A tryptophan stands where a helix gives way to a loop on the target, an SCP2 domain-containing protein from Bacillaceae. Around it lies a site of arginines, hydrophobic side chains and loop backbone, and the binder is a 123-residue nanobody. Nothing here is measured: structures and binding outcomes alike are computed predictions.

Target sequence: MRESIELFANEVGGKAHILQLIKKLDLCLKLESEKEEVYLVFKGGRVELLTSNLNSQFQITIKGSEASIAGLLKGEFKLRQGLRWGYYTVEDGPFRDLLVLESIFYLARPLSA

Starting nanobody: EVQLLESGGGEVQPGGSLRLSCAASGFTFSSYGMSWYRQAPGKQREWVSTIDIFGGTNYAESVKGRFTISRDNAKNTLYLQMSSLRAEDTAVYYCAKIIDLDDYDDYGGFKYWGQGTLVTVKP

A model of the two together, with the target as the first chain:
């Protein structure tokens, strides 16, 4: 999971249109897999990785396999499609923020060719 | 209307086995991933397992190797085979389906739930 987060952070840093979407977020996203849980904090136009011991408030939690969360972070499918397919679950959270996250993850996809 | 009906719960000795079923109706069962959750008395509801539309499975670490999720799309039925049961597995078990996102309600969460079936593992 951490490798996929590092790749996501690298792709985001290179794409100004994604950085503009990140400015719209003020939330903590919990990513939980069979092996670990990690947190992405979107605040002040930045995204930061935190460990599980630092966060007490989560607006959105995504639970799935490491492979499924990696696919989401790489933009291999849209967030809502993975939910429908059962690749992961989402517990609660503001729907508007979920849609912004969907756009960020999908646009972080490396362009082919 | 989405309906989910769990069955198969009961009392069992430690180390025993149970098979839970969830009969689903009101939606195209084969087009959705399905999950099991459980809630022990006084605790928050926790995720147990998910099966995707392609048959891929994922499990909470606490049940991995002991529980097996499966589905029968011809019968619109979700299953959870539980083995090597422990006292900490005692809970009400729920079948869950993700909502259609145009039906989202910020107050109601993202899922349709069944009524639940109680599993008691004697201490």
């Amino acid at each position: 999971m951490r490798e996929s987060i590092e790749l996501f952070a690298n792709e985001v840093g290179g794409k100004a249109h994604i950085l503009q979407l990140i400015k719209k977020l003020d939330l903590c996203l919990k990513l939980e897999s069979e092996k670990e849980e990690v947190y992405l904090v979107f605040k002040g136009g930045r995204v930061e990785l935190l460990t599980s011991n630092l966060n007490s408030q989560f607006q959105i939690t995504i639970k799935g396999s490491e492979a499924s969360i990696a696919g989401l972070l790489k933009g291999e499918f849209k967030l809502r499609q993975g939910l429908r397919w059962g690749y992961y679950t989402v517990e609660d959270g503001p729907f508007r923020d979920l849609l912004v996250l969907e756009s960020i993850f999908y646009l972080a996809r490396p362009l082919s060719a | 209307e989405v309906q989910l009906l769990e069955s198969g719960g009961g009392e069992v000795q430690p180390g025993g086995s149970l098979r839970l079923s969830c009969a689903a109706s009101g939606f195209t069962f084969s087009s959705y991933g399905m999950s099991w959750y459980r809630q022990a008395p006084g605790k928050q509801r926790e995720w147990v397992s998910t099966i995707d539309i392609f048959g891929g499975t994922n499990y909470a670490e606490s049940v991995k190797g002991r529980f097996t999720i499966s589905r029968d799309n011809a019968k619109n039925t979700l299953y959870l085979q539980m083995s090597s049961l422990r006292a900490e597995d005692t809970a009400v078990y729920y079948c869950a389906k993700i909502i259609d996102l145009d039906d989202y309600d910020d107050y109601g969460g993202f899922k349709y739930w069944g009524q639940g079936t109680l599993v008691t593992v004697k201490p």

Numbering runs sequentially along each chain, with no antibody scheme. At the start, the nanobody's CDR1 meets target R84 through Y32 and G33. In CDR2, T50, D52, I53 and F54 cover target W85 to Y87. In CDR3, I98 and L101 lie against target R80, L83 and F95, while F110 and K111 meet the target loop from V90 to D92. Framework residues Y37 and W47 touch target E91 and K63, respectively. Every mutation is in the nanobody, and each design builds on the running best, initially this starting sequence.

Q: In the model, does K111→R tighten or loosen the complex?

A: It tightens the modelled complex, and this design becomes the running best. Arginine keeps lysine's hydrogen bond to the backbone of target V90 and adds a salt bridge with target D92, plausibly through its longer reach. Neighbouring binder F110 also gains a backbone hydrogen bond to D92.

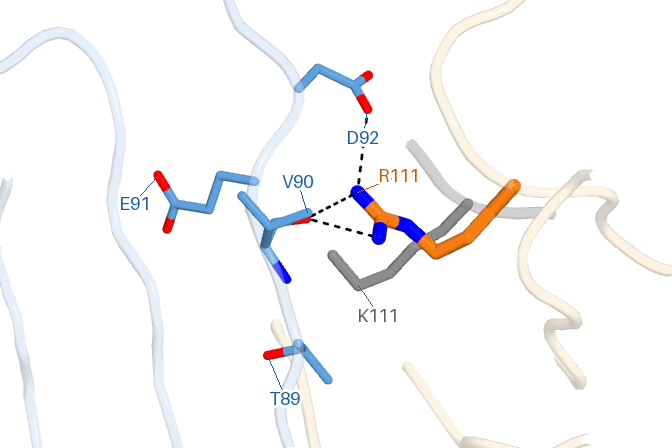
K111→R, with the old side chain gray, the new one orange, and target T89, V90, E91 and D92 blue. Dashes in these pictures mark polar contacts in a single prediction; some don't hold up in repeat predictions, and the text doesn't count them.

Q: With Y32→F, would the nanobody hold on more firmly?

A: No, less firmly by prediction, so Y32 stays. The ring still rests on target R84 without its hydroxyl, but binder F110 and R111 lose their new bonds to target D92. The local contacts do not explain that loss over in CDR3.

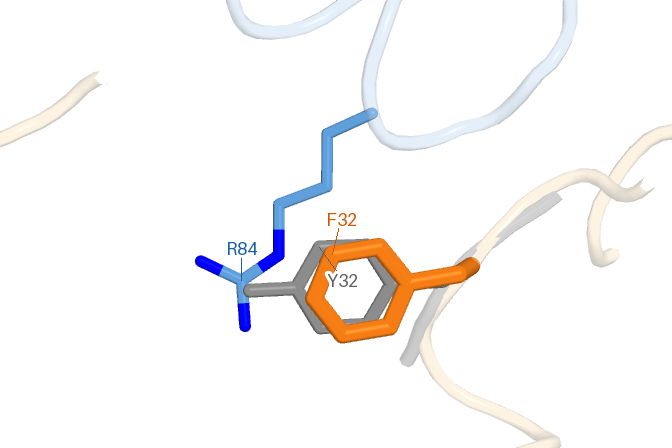
Y32→F beside target R84.

Q: Would ordering Y32→F with I53→M give me a better binder?

A: No, a far worse one is predicted, and neither mutation is kept. Before, binder Y32 lies on target R84, and I53 both rests on target W85 and hydrogen-bonds with it backbone to backbone. Afterwards, the nanobody cannot be placed reliably. Since Y32→F alone costs less, the longer, more flexible methionine probably adds to the damage.

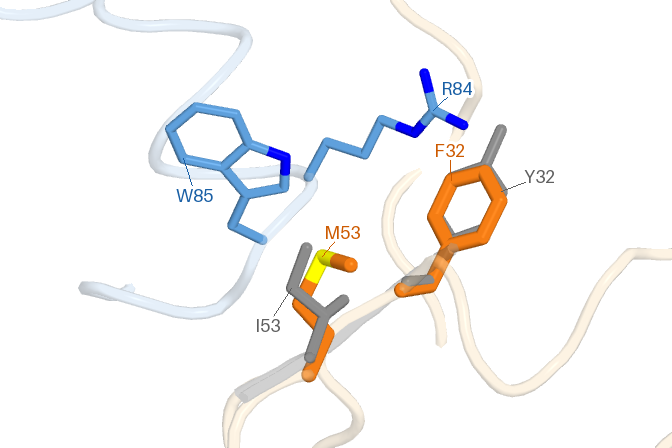
Y32→F and I53→M with target R84 and W85.

Q: Are L101→F and F110→Y together likely to strengthen binding?

A: Yes, stronger binding is predicted, and both enter the running best. Binder F101 keeps leucine's contacts with target R80 and F95, and its larger ring also reaches L83. Binder Y110 still lies against target V90, D92, F95 and L98, stops packing against E91 and G93, and trades the backbone hydrogen bond to D92 for a bond to the G93 backbone.

Elsewhere, binder R111 moves its salt bridge from target D92 to E91, and both it and binder Y37 gain hydrogen bonds to E91. Binder D102 loses a salt bridge with target R80. This design alone cannot divide the credit between the mutations.

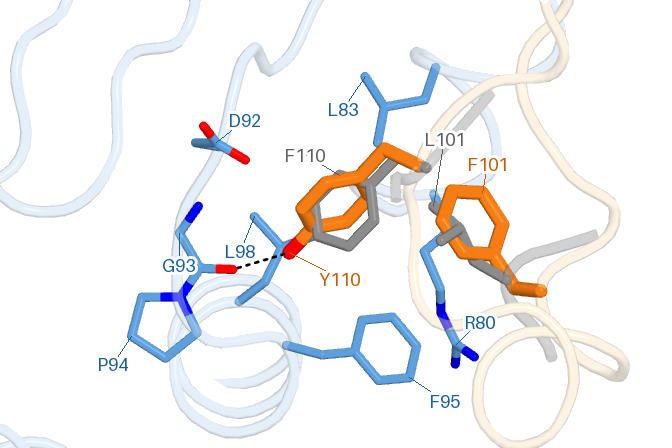
L101→F and F110→Y among target R80, L83, D92, G93, F95 and L98.

Q: Does F54→K with Y110→Q do anything to binding at all?

A: Yes, it greatly weakens predicted binding, and the pair is dropped. Lysine only grazes target Y87, where phenylalanine sits snugly, and glutamine keeps none of tyrosine's steady contacts. The nanobody shifts, bringing its W47 onto target T89 and breaking the bonds from its Y37 and R111 to target E91. Losing aromatic packing is a likely cause, at either position or both.

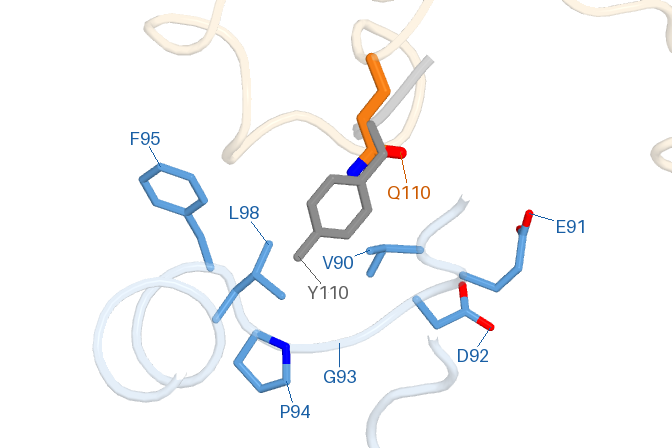
Y110→Q with target V90 through F95, and L98.

Q: In your opinion, does S31→Q with Y110→S push affinity up or down?

A: Predicted affinity goes far down, so the running best stands. Binder S31 only brushes target R84, whereas Y110 is surrounded by target V90, D92, F95 and L98. The mutated nanobody has no dependable placement. Serine seems too small to replace the ring, though a cost from glutamine cannot be excluded.

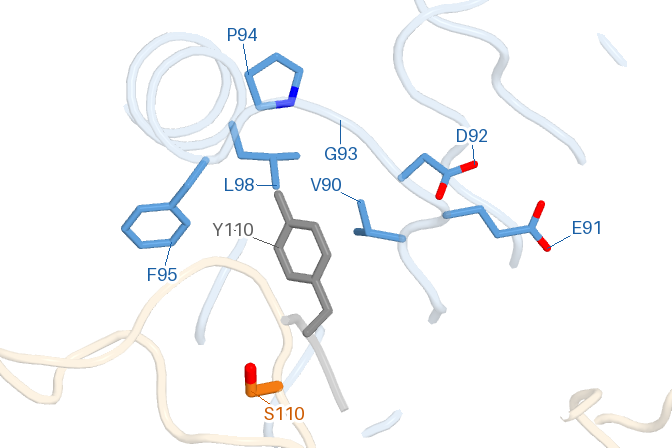
Y110→S near target V90, D92, G93, F95 and L98.

Q: Does F54→Q with R111→Y tighten or loosen the computed complex?

A: It tightens the computed complex, and both mutations carry forward. Binder Q54 makes only glancing contact with target Y87, unlike the ring it replaces. Binder Y111 keeps the hydrogen bond to the target V90 backbone but gives up arginine's packing, hydrogen bond and salt bridge with E91. These losses do not explain the improvement, and neither mutation is tested alone.

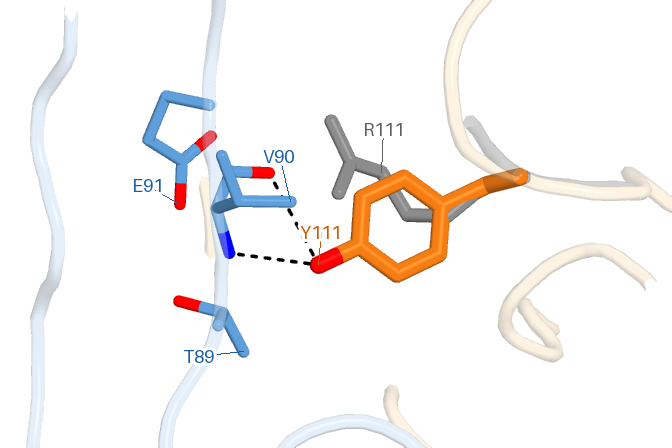
R111→Y beside target T89, V90 and E91.

Q: If it carried F101→Y and Y104→T, would the nanobody grip more firmly?

A: No, the predicted grip is weaker, and both are set aside. Binder Y101 retains target F95 but loses R80 and L83. Binder Y104 also lies on target F95, while threonine finds no lasting contact. Framework Y37 gains packing against target E91. A poorly accommodated hydroxyl at 101, a missing ring at 104, or both could be responsible.

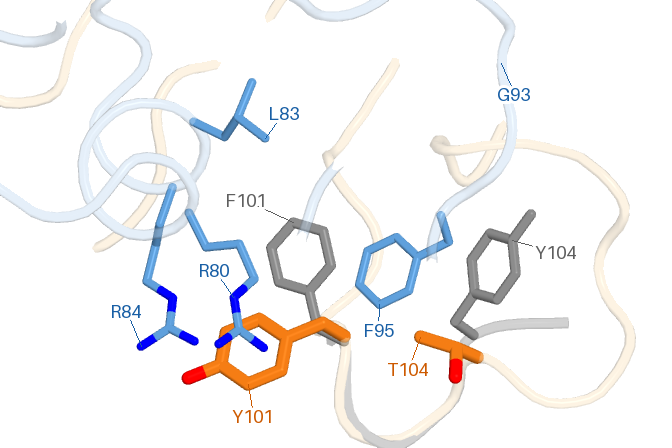
F101→Y and Y104→T with target R80, L83, R84, G93 and F95.

Q: Would I get a better binder by ordering D52→N with Y110→F?

A: No, an equivalent one is expected, so the running best is unchanged. Binder N52 covers target G86 and Y87 as aspartate does, suggesting that the charge matters little. Binder F110 loses tyrosine's packing against target G93 and its hydrogen bonds, which in the running best reach the backbones of G93 and F95. It keeps target V90, D92, F95 and L98 and gains a backbone hydrogen bond to D92.

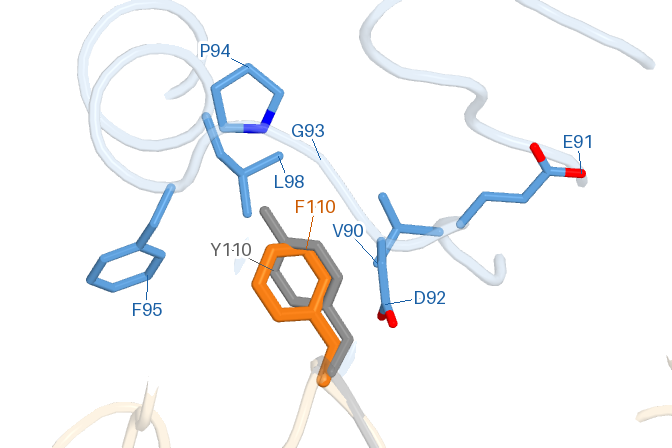
Y110→F with target V90 through F95, and L98.

Q: Is I53→V likely to strengthen binding?

A: No, it is predicted to be neutral, and I53 stays. Valine preserves both the packing and the backbone hydrogen bond with target W85. Both side chains are hydrophobic and branch close to the backbone, and isoleucine's extra carbon appears dispensable.

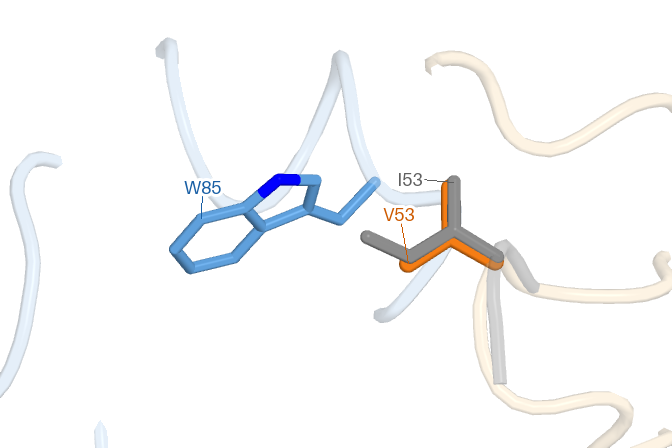
I53→V beside target W85.

Q: Does G33→N with Y110→M have any effect on binding?

A: Yes, modelled binding is much weaker, and the design is discarded. In the running best, binder G33 bonds backbone to backbone with target R84, and Y110 nestles against the target loop, F95 and L98. With both replaced, no convincing arrangement emerges. Crowding at 33 and loss of the flat ring at 110 are both plausible causes.

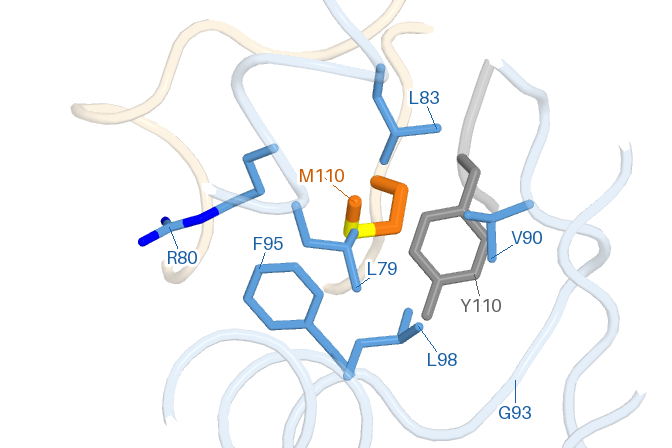
Y110→M among target L79, R80, L83, V90, G93, F95 and L98.

Q: Which way would you say Y32→I with Q54→L moves affinity?

A: Neither way in the prediction, so neither is adopted. Isoleucine scarcely reaches target R84, against which tyrosine rests, and leucine skims target Y87 just as glutamine does. A ring at binder position 32 seems optional here, unless leucine masks its loss.

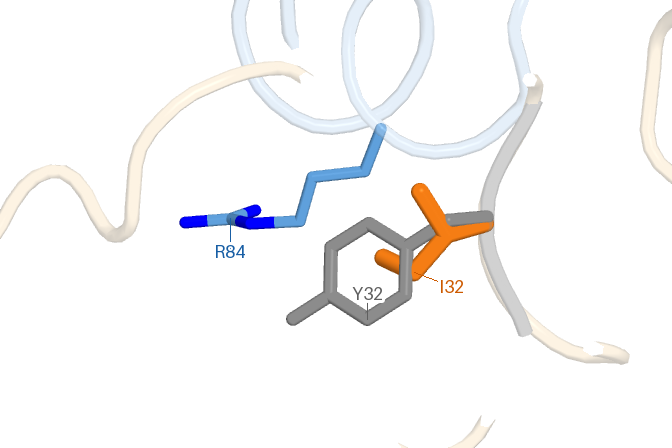
Y32→I beside target R84.

Q: Is the modelled complex tighter or looser with Y32→W?

A: Neither; it is computed to be about as tight, and Y32 remains. Tryptophan leans on target R84 as tyrosine does, and binder T50 picks up contact with target T89. There appears to be room for a larger ring, but no reward for it.

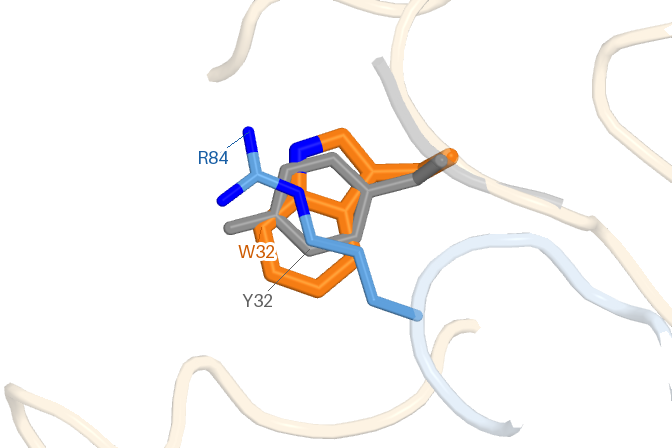
Y32→W beside target R84.

Q: With Y110→F alone, would the nanobody hold the target more firmly?

A: No, about as firmly in the model, so Y110 is retained. Phenylalanine still lies against target V90, D92, F95 and L98, but loses the G93 packing and the hydrogen bonds to the G93 and F95 backbones. The ring therefore seems to matter more than its hydroxyl. This hints that L101→F supplies the earlier paired gain, although the surrounding sequence now differs.

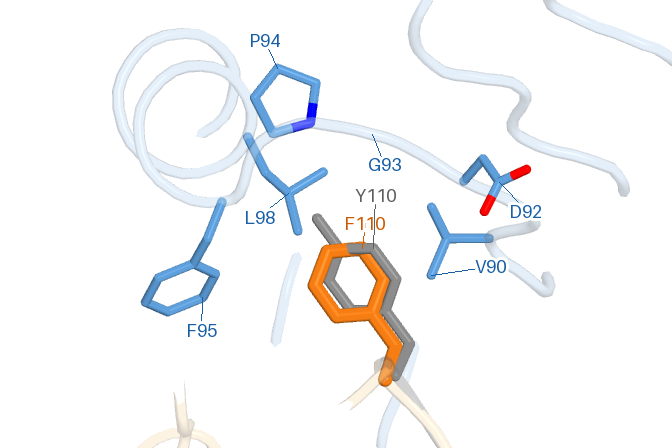
Y110→F among target V90, D92, G93, P94, F95 and L98.

Q: Would ordering D52→T improve on the binder I have?

A: No, the prediction is an equivalent binder, and D52 stays. Threonine keeps contact with target Y87 and loses G86, again suggesting that this position needs no negative charge.

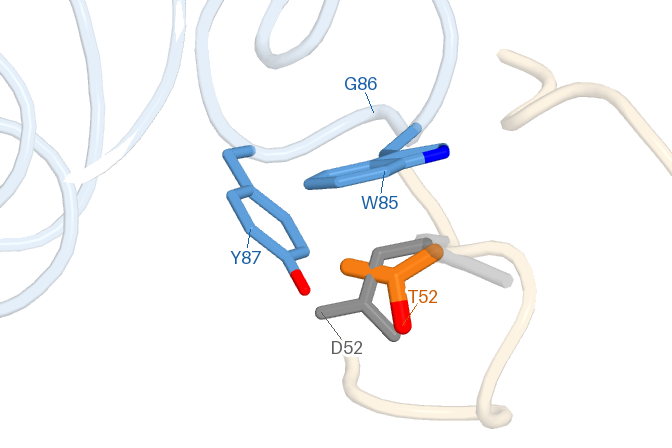
D52→T with target W85, G86 and Y87.

Q: Is stronger binding likely with G33→E?

A: No, far weaker binding is predicted, so glycine is kept. Binder G33 hydrogen-bonds to the backbone of target R84, whereas the glutamate design cannot be positioned with confidence. Such a close approach of two backbones probably leaves little room for a side chain, which also fits the design containing G33→N.

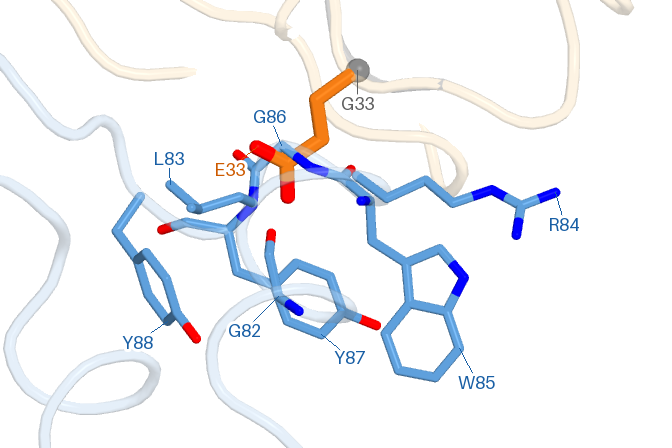
G33→E, laid onto the running best's pose, with target G82 through Y88.

The best design overall carries F54→Q, L101→F, F110→Y and K111→Y, the last by way of arginine. It is predicted to bind far better than the start, with moderate confidence in the modelled interface.

Final nanobody: EVQLLESGGGEVQPGGSLRLSCAASGFTFSSYGMSWYRQAPGKQREWVSTIDIQGGTNYAESVKGRFTISRDNAKNTLYLQMSSLRAEDTAVYYCAKIIDFDDYDDYGGYYYWGQGTLVTVKP

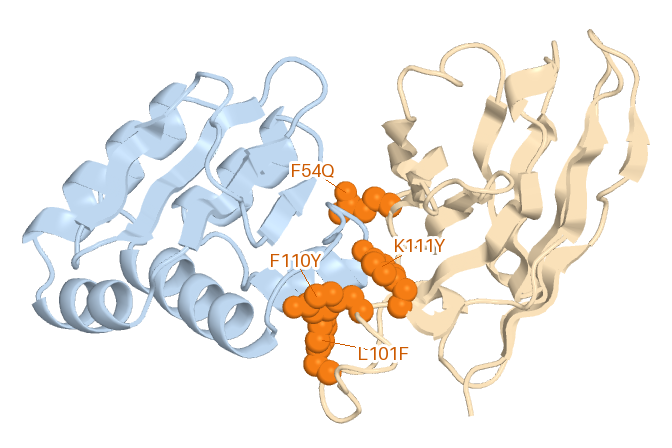
The whole final complex, with the target pale blue, the binder pale orange, and side chains that differ from the start as orange spheres.

The predictions favor aromatic CDR3 side chains around target F95. Binder position 101 does best with phenylalanine, which also reaches target R80 and L83, accompanied by tyrosine at 104. Position 110 takes tyrosine or phenylalanine against target V90, D92, F95 and L98. At binder position 111, every residue tried bonds to the target V90 backbone; arginine outranks lysine, and tyrosine does better still when paired with Q54.

At target R84 and W85, the predictions favor close backbone pairing, with glycine at binder position 33 and isoleucine or valine at 53. Binder positions 52 and 54 appear more permissive, and 32 accepts tyrosine or tryptophan, though phenylalanine fares worse where tested. The predictions argue against glutamate at 33 and, on the evidence of paired mutations only, against asparagine at 33, methionine at 53, tyrosine at 101 with threonine at 104, and giving up the aromatic ring at 110.